A glutamate on one helix of a MarR family winged helix-turn-helix transcriptional regulator from Raoultibacter offers a binder two things: a charged tip for polar partners and a short carbon stalk to lean against. It lies in the patch of this target that our nanobody is modelled to cover. Every structure and binding verdict here comes from computation, with nothing measured in a lab.

The target: MHEAMKACLDIKKETDTLLRSEYGQLTARQYLILAAISEHGESASLTEVARDNRLSTQAARTFVNRLEERGYLTVVGSQTGDKRKIVIRLTEAGEGIVSACPESHLDIDHKLVREQLNAVMANADRFFEAWACSSR

The starting nanobody: EVQLVESGGGVVQPGGSLRLSCVASRISLSTNRMAWYRQTPGNQRDWLATIRSSGRTFYADSVKGRFTVSRDNAKNTVYLQMNSLRPEDTALYYCRDFYNGYWGQGTLVTVSS

The predicted pose of the binder on its target:
Amino acid sequence: MHEAMKACLDIKKETDTLLRSEYGQLTARQYLILAAISEHGESASLTEVARDNRLSTQAARTFVNRLEERGYLTVVGSQTGDKRKIVIRLTEAGEGIVSACPESHLDIDHKLVREQLNAVMANADRFFEAWACSSR
Amino acid sequence: EVQLVESGGGVVQPGGSLRLSCVASRISLSTNRMAWYRQTPGNQRDWLATIRSSGRTFYADSVKGRFTVSRDNAKNTVYLQMNSLRPEDTALYYCRDFYNGYWGQGTLVTVSS
Repeated sequence: MHEAMKACLDIKKETDTLLRSEYGQLTARQYLILAAISEHGESASLTEVARDNRLSTQAARTFVNRLEERGYLTVVGSQTGDKRKIVIRLTEAGEGIVSACPESHLDIDHKLVREQLNAVMANADRFFEAWACSSR
Repeated sequence: EVQLVESGGGVVQPGGSLRLSCVASRISLSTNRMAWYRQTPGNQRDWLATIRSSGRTFYADSVKGRFTVSRDNAKNTVYLQMNSLRPEDTALYYCRDFYNGYWGQGTLVTVSS
């Protein structure tokens, strides 16, 4: 458990360092939110963003609002008359972030890497739950 | 074996135009996010333009208004139309398939008088 947690935190730290060196002061969470949106067709719903990133809808909205303020995405009504359906699209700046190649030798399947990171985080959550139950 | 092959590079004078092509074998590009990049010696590859499966396009500031990305699904080909070329556009140009992560081998563009 402790080593799995450390590995997850080390991966996050290295990702944050890489993103900072390439795209300004983006955190790993901020990058992953943009990347998840980029994998949808024309746009993503707030619910999809929350699910893809394992966030509550409220937390996802906070991240989306901040990224909109920074110019990486726009929040648009998905349907006339239904303001509860939030539609999110990348700007050209956001597309540039998710399309960038940080190093010429980083020929990595980003979809596979994201799937592995999500699996690691899910396993860490399961270990924390089991540990909390056993500590009684 | 999946291949992306760029072509259409060459030598052109400043202010000139070129159209690059990226043809895929063994995969369909019609559903893929595709992009163009360029690279100069000793530097990282720079993103230039993206076309999504929907046809929506995106451009880096350095090429917006001069370059146009397009797609012909019947020919399984993505294009980069480059106009008003400048000496600083001299580079090796690559296409990339984001769905599978493949790169082409590149086509050289030289802009010089």

Numbering is sequential along each chain, with no antibody scheme applied. That glutamate is the target's Glu95, and at the start it meets the nanobody's Arg33, Trp47, Thr50, Arg52 and Phe58. All substitutions are in the nanobody, and each mutant is built on and compared with the template, the best design up to that point.

## Mutant 1: Two aspartates in CDR2

What happens with Arg56 to Asp and Phe58 to Asp together? Arg56 hydrogen-bonds to the backbone of target Leu90, close to the like charge of target Arg89. Phe58 rests on the target's Thr91, Glu92 and Glu95.

Prediction: The mutant binds more weakly and is set aside. It has no reliable pose. Added negative charge near two glutamates is a plausible cause, but neither substitution can be blamed alone.

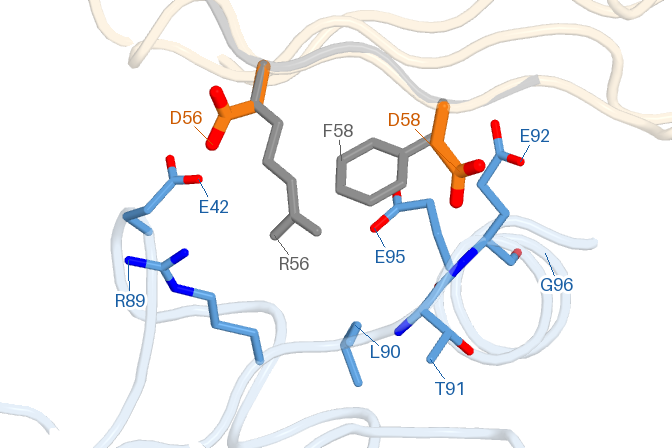
Arg56 to Asp and Phe58 to Asp, overlaid on the template's pose near Arg89, Leu90, Glu92 and Glu95, with old side chains gray, new ones orange and target residues blue. The close-ups each come from a single predicted structure, whose polar contacts are dashed; the text follows the consensus of the predictions, so the two can differ.

## Mutant 2: An isomer in CDR1

Does Leu29 to Ile matter? Leu29 makes no consistent contact with the target.

Prediction: The score is about level, and the template stays. Ile29 has no steady partner either. The nanobody's Phe58 loses its contact with target Thr91, at no apparent cost.

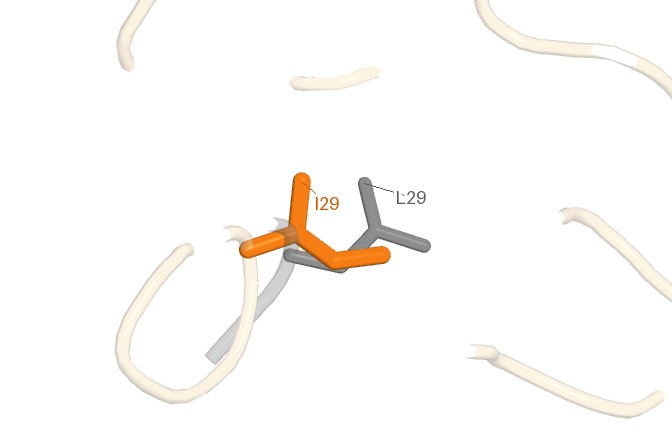
Leu29 to Ile, with no target residue near enough to draw.

## Mutant 3: Position 99 in CDR3

What about Tyr99 to Asn? This tyrosine also lacks a regular partner on the target.

Prediction: The mutant binds more tightly and becomes the template. Asn99 makes no steady contact itself, but the nanobody's Arg45 now lies against target Cys101. The effect may be indirect, and the contacts leave its cause unclear.

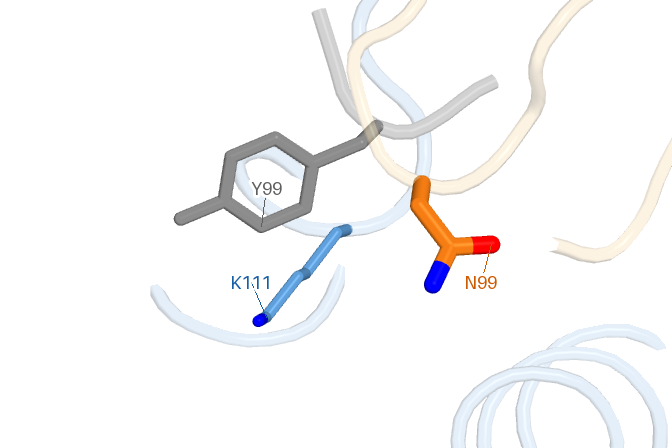
Tyr99 to Asn, shown with target Lys111.

## Mutant 4: Leucine at 58

How does Phe58 to Leu fare? The ring in this CDR2 position covers the target's Thr91, Glu92 and Glu95.

Prediction: Leucine is superior by the score and is carried forward. It keeps the contacts with both glutamates, and the nanobody's Lys64 gains packing against Glu92. A compact, nonpolar side chain may fit their carbon stalks well in this setting.

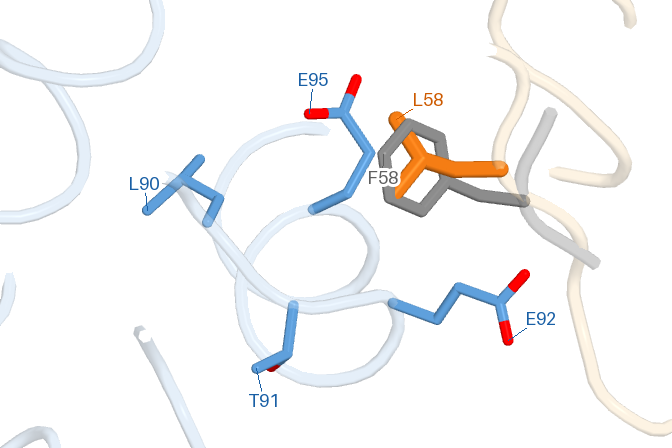
Phe58 to Leu beside target Thr91, Glu92 and Glu95.

## Mutant 5: Aspartate at 54

What does Ser54 to Asp do? In the template, this CDR2 serine sits against Glu42, in a loop of the target.

Prediction: Binding is far weaker, so Ser54 stays. The model finds no convincing placement, probably because the substitution sets one negative charge beside another.

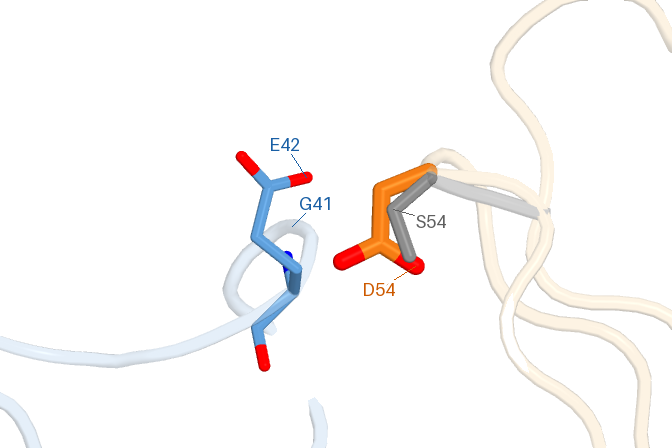
Ser54 to Asp, overlaid on the template's pose by target Gly41 and Glu42.

## Mutant 6: Serine at 52

What follows from Arg52 to Ser? This CDR2 arginine hydrogen-bonds to the target backbone at Ser38, His40 and Gly41, leans on Ser38 and forms a salt bridge with Glu95.

Prediction: The mutant is far inferior by the score and is dropped. No dependable pose emerges. Serine is presumably too short to span the gap between the target's Gly41 loop and Glu95 helix.

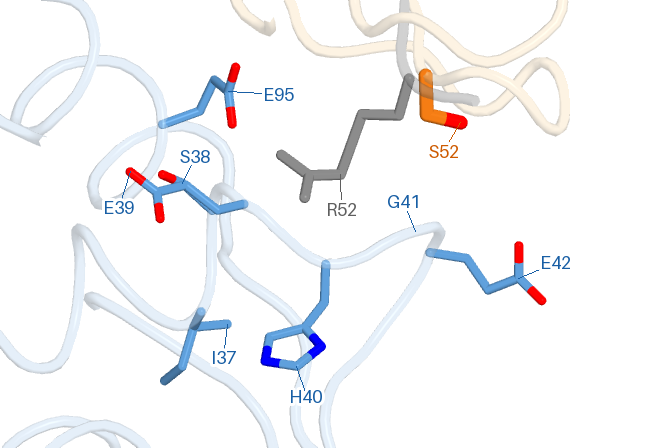
Arg52 to Ser, overlaid on the template's pose among target Ser38, His40, Gly41 and Glu95.

## Mutant 7: Asparagine at 52

How about Arg52 to Asn? An amide replaces the group that ties the target's Ser38, His40 and Gly41 to Glu95.

Prediction: This mutant binds much more weakly, with an uncertain pose, and Arg52 remains. Asparagine can donate hydrogen bonds, but it likely lacks the reach to serve both sides.

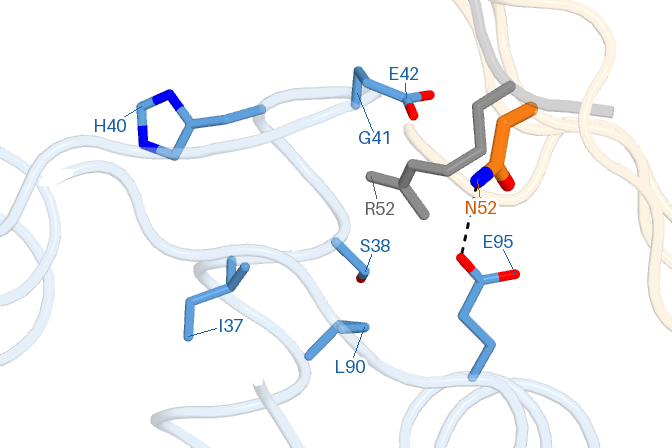
Arg52 to Asn near target Ser38, His40, Gly41 and Glu95.

## Mutant 8: Positions 52 and 53

What if Arg52 to Asn comes with Ser53 to Tyr? Arg52 has the backbone bonds and salt bridge just described, while Ser53 only grazes the target's Gly41 and Glu42.

Prediction: The pair is far inferior by the score, and neither substitution is kept. The complex again has no trustworthy pose. Asn52 alone already causes a large loss, so we learn only that Tyr53 does not rescue it.

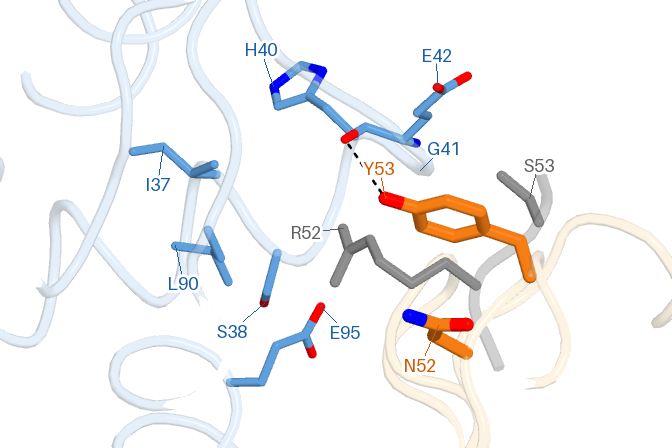
Arg52 to Asn and Ser53 to Tyr, with target Ser38, Gly41, Glu42 and Glu95.

## Mutant 9: Glutamate at 52

What does Arg52 to Glu bring? It reverses the charge on a residue that pairs with target Glu95 and bonds to the nearby target backbone.

Prediction: Much weaker binding leaves the template unchanged. No clear pose forms. Glutamate cannot donate arginine's hydrogen bonds, and it is probably repelled by target Glu42 and Glu95.

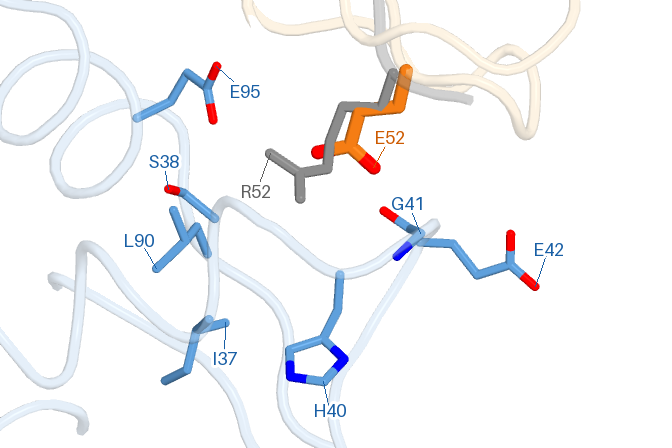
Arg52 to Glu, overlaid on the template's pose near target Ser38, Glu42 and Glu95.

## Mutant 10: Lysine at 96

Does Arg96 to Lys make a difference? This CDR3 arginine just brushes the target's Ser99 and Cys101.

Prediction: The two designs are roughly tied, and Arg96 is retained. Lys96 has no steady contact, and the nanobody's Phe98 slips off target Ser99. Position 96 seems peripheral enough to take either basic residue.

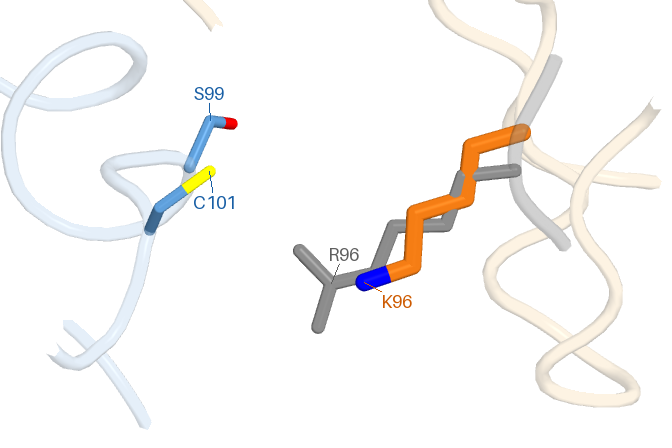
Arg96 to Lys beside target Ser99 and Cys101.

## Mutant 11: Arginine at 58

How does the interface respond to Leu58 to Arg? Leu58 lies against the target's Glu92 and Glu95.

Prediction: The mutant binds far more weakly and is discarded. Despite the opposite charges, no secure pose is found. This spot may call for uncharged packing on the glutamate stalks, and the nanobody's Arg33, Arg52 and Lys64 already supply positive charge nearby.

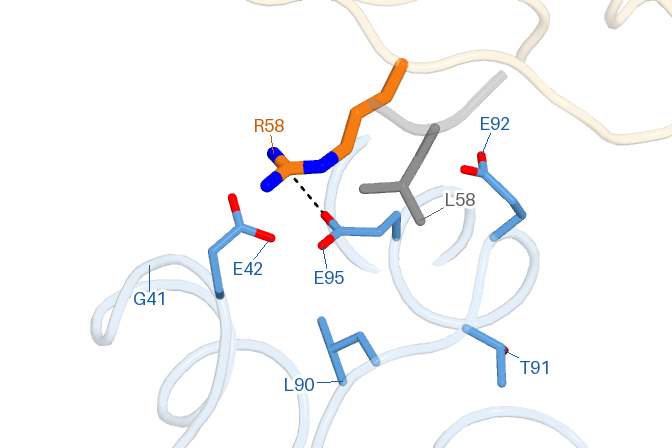
Leu58 to Arg near target Thr91, Glu92 and Glu95.

## Mutant 12: Arginine at 98

What comes of Phe98 to Arg? This CDR3 ring presses against target Ser99.

Prediction: Arginine is far inferior by the score, so Phe98 stays. The pose is unresolved. A charged group may be costly to bury where a nonpolar side chain covers the helix.

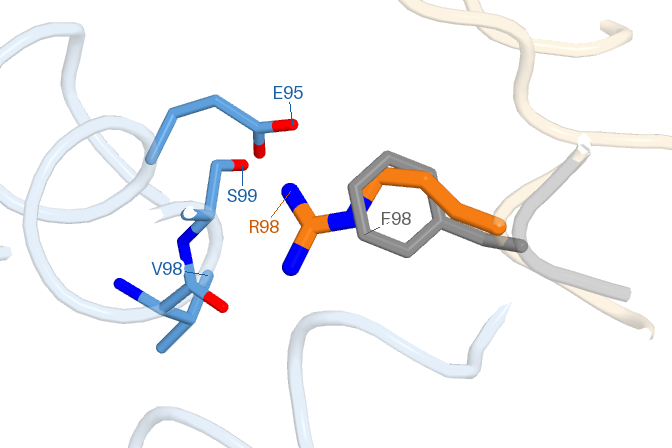
Phe98 to Arg, overlaid on the template's pose by target Glu95, Val98 and Ser99.

## Mutant 13: Glutamate at 56

What is the effect of Arg56 to Glu? Arg56 lies against target Arg89, despite their matching charges, and hydrogen-bonds to the backbone of target Leu90.

Prediction: Binding is much weaker, and the substitution is rejected. A salt bridge to Arg89 looks possible on paper, yet no credible pose results. Losing the backbone bond, or bringing an acid near target Glu42, may outweigh any attraction. Either would also fit mutant 1.

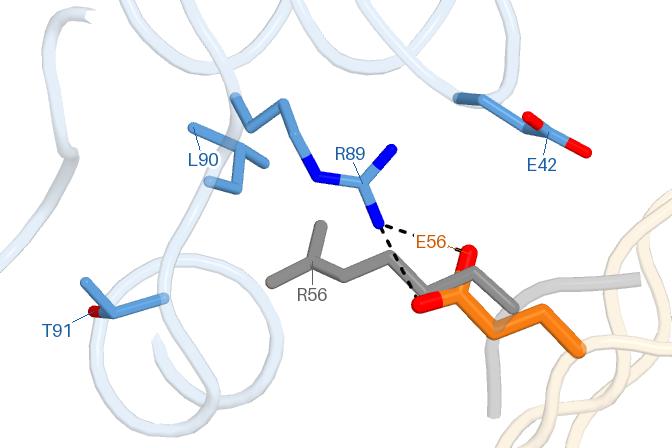
Arg56 to Glu with target Glu42, Arg89 and Leu90.

## Mutant 14: Tyrosine at 52

Where does Arg52 to Tyr lead? The arginine still bonds to the target backbone at Ser38, His40 and Gly41 and pairs with Glu95.

Prediction: The mutant binds more tightly and takes over as the template. Tyr52 packs against the target's Gly41, Glu42 and Glu95 and hydrogen-bonds to Glu95, while the nanobody's Ser54 stops packing against Glu42. Positive charge is evidently optional here. Tyrosine and arginine both combine long reach with a hydrogen-bond donor, which may be what separates them from serine, asparagine and glutamate.

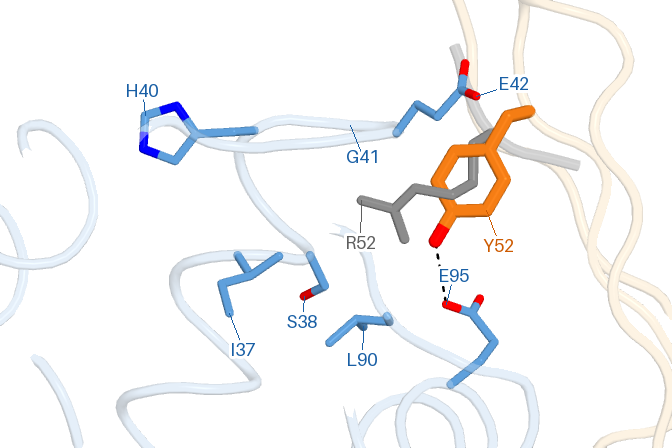
Arg52 to Tyr among target Ser38, Gly41, Glu42 and Glu95.

## Mutant 15: Tyrosine at 58

With Tyr52 in place, what does Leu58 to Tyr do? Leu58 still touches the target's Glu92 and Glu95.

Prediction: Binding is essentially unchanged, and Leu58 stays. Tyr58 spreads over target Leu90, Thr91, Glu92 and Glu95 and hydrogen-bonds to the Leu90 backbone, while the nanobody's Arg56 loses its own bond there. Tyr52 also gains contact with target Ser38. One backbone bond replaces another, which may explain the tie.

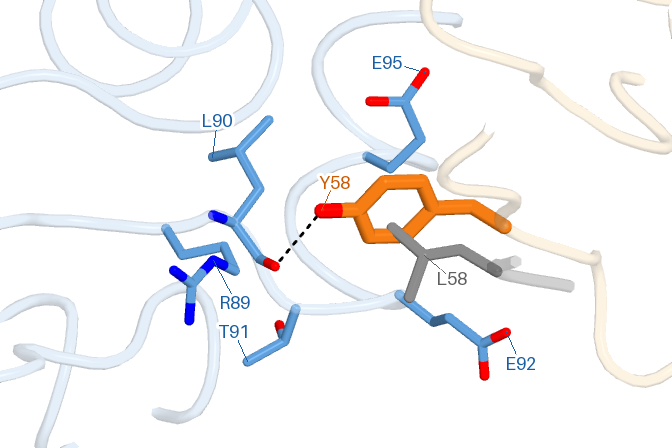
Leu58 to Tyr beside target Leu90, Thr91, Glu92 and Glu95.

## Mutant 16: Phenylalanine at 58

What about Leu58 to Phe? This puts the starting residue back where leucine meets target Glu92 and Glu95.

Prediction: The score hardly moves, and the template stands. Phe58 touches both glutamates plus target Glu42 and Thr91. In the nanobody, Tyr52 gains packing on target Ser38 and Lys64 loses it on target Glu92. Leucine's advantage in mutant 4 therefore seems to depend on its surroundings, perhaps on the residue at 52.

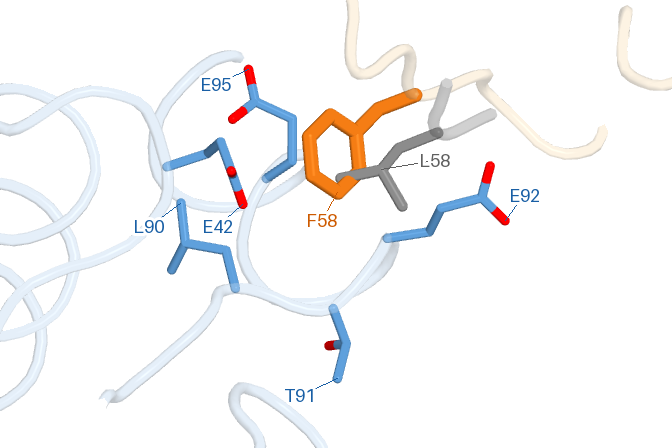
Leu58 to Phe with target Glu42, Thr91, Glu92 and Glu95.

## Mutant 17: Glycine at 54, lysine at 98

How do Ser54 to Gly and Phe98 to Lys fare together? Ser54 now hydrogen-bonds to target Glu42, and Phe98 rests on target Ser99.

Prediction: The mutant binds far more weakly and is not kept. Its pose is unreliable. Lys98 echoes the positive charge of mutant 12, but glycine could also loosen CDR2, and the two effects cannot be separated.

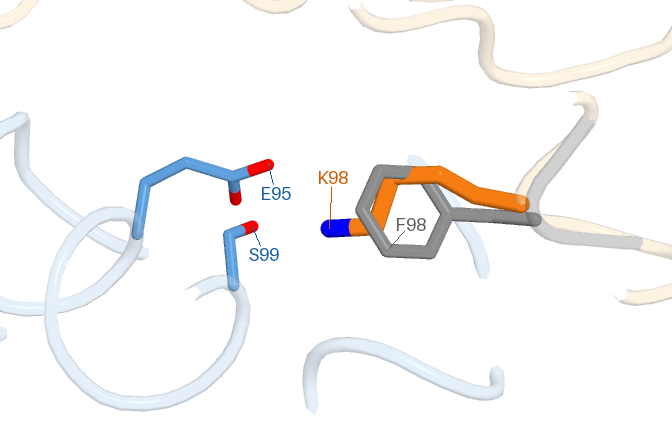
Phe98 to Lys, overlaid on the template's pose near target Glu95 and Ser99.

## Mutant 18: Alanine at 54, methionine at 98

What happens with Ser54 to Ala and Phe98 to Met? The old residues again provide a hydrogen bond to target Glu42 and packing on target Ser99, respectively.

Prediction: The mutant is superior by the score, and both substitutions enter the template. Ala54 nestles against Glu42, and Met98 keeps the contact with Ser99. The nanobody's Asp61 also comes close to the like charge of target Glu92. Uncharged packing seems to suit both positions, though neither substitution can claim the gain alone.

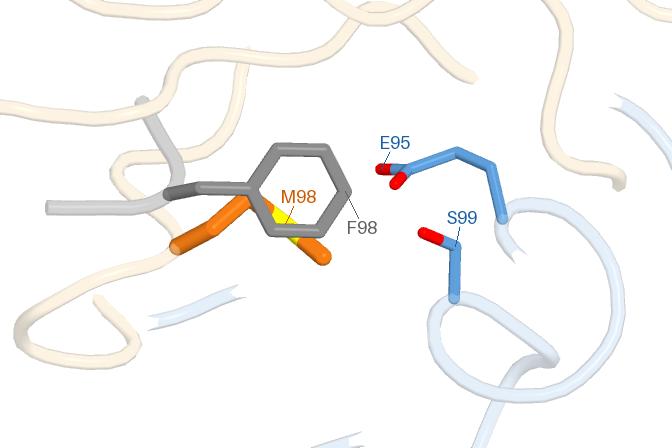
Phe98 to Met beside target Glu95 and Ser99.

## What this target wants

Mutant 18 is the best design overall, carrying Arg52 to Tyr, Ser54 to Ala, Phe58 to Leu, Phe98 to Met and Tyr99 to Asn. It is predicted to bind far more tightly than the starting nanobody, with moderate confidence in the modelled interface.

The final nanobody: EVQLVESGGGVVQPGGSLRLSCVASRISLSTNRMAWYRQTPGNQRDWLATIYSAGRTLYADSVKGRFTVSRDNAKNTVYLQMNSLRPEDTALYYCRDMNNGYWGQGTLVTVSS

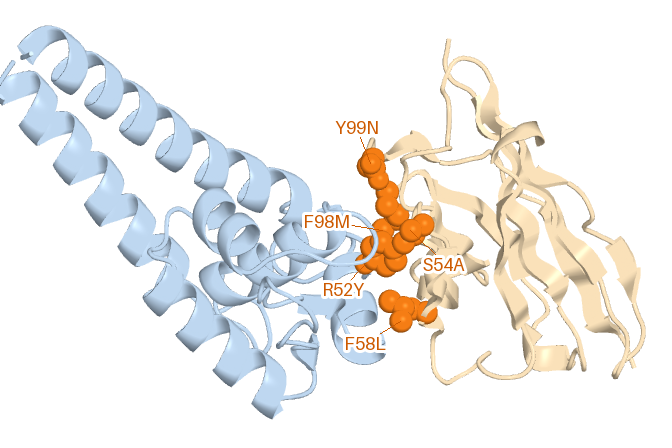
The whole final complex, with the target pale blue, the nanobody pale orange and the side chains that differ from the start as orange spheres.

The predictions favor a binder built around target Glu95, with a salt bridge from Arg33, hydrogen bonds from Thr50 and Tyr52, and packing from Trp47 and Leu58. The nanobody's Tyr37 holds target Ser99, and its Tyr59 and Lys64 hold target Glu92. Positions 33, 37, 47, 50, 59 and 64 are never varied, so their roles rest on modelled contacts alone.

Among the varied positions, 52 favors a long side chain that donates a hydrogen bond, with tyrosine ahead of arginine. Position 56 does best keeping its arginine, which reaches the backbone of target Leu90. Position 58 suits a sizeable uncharged residue, with leucine, phenylalanine and tyrosine about equal once Tyr52 is present. A small neutral residue, serine or alanine, fits at 54, and a nonpolar one, phenylalanine or methionine, at 98. Asparagine is preferred to tyrosine at 99, for reasons the contacts do not settle.

The predictions argue against serine or asparagine at 52, acids at 52, 54 or 56, and positive charge at 58 or 98. Although the site is rich in glutamates, several of its neighbors in the binder appear to do best with uncharged side chains that fit closely against it.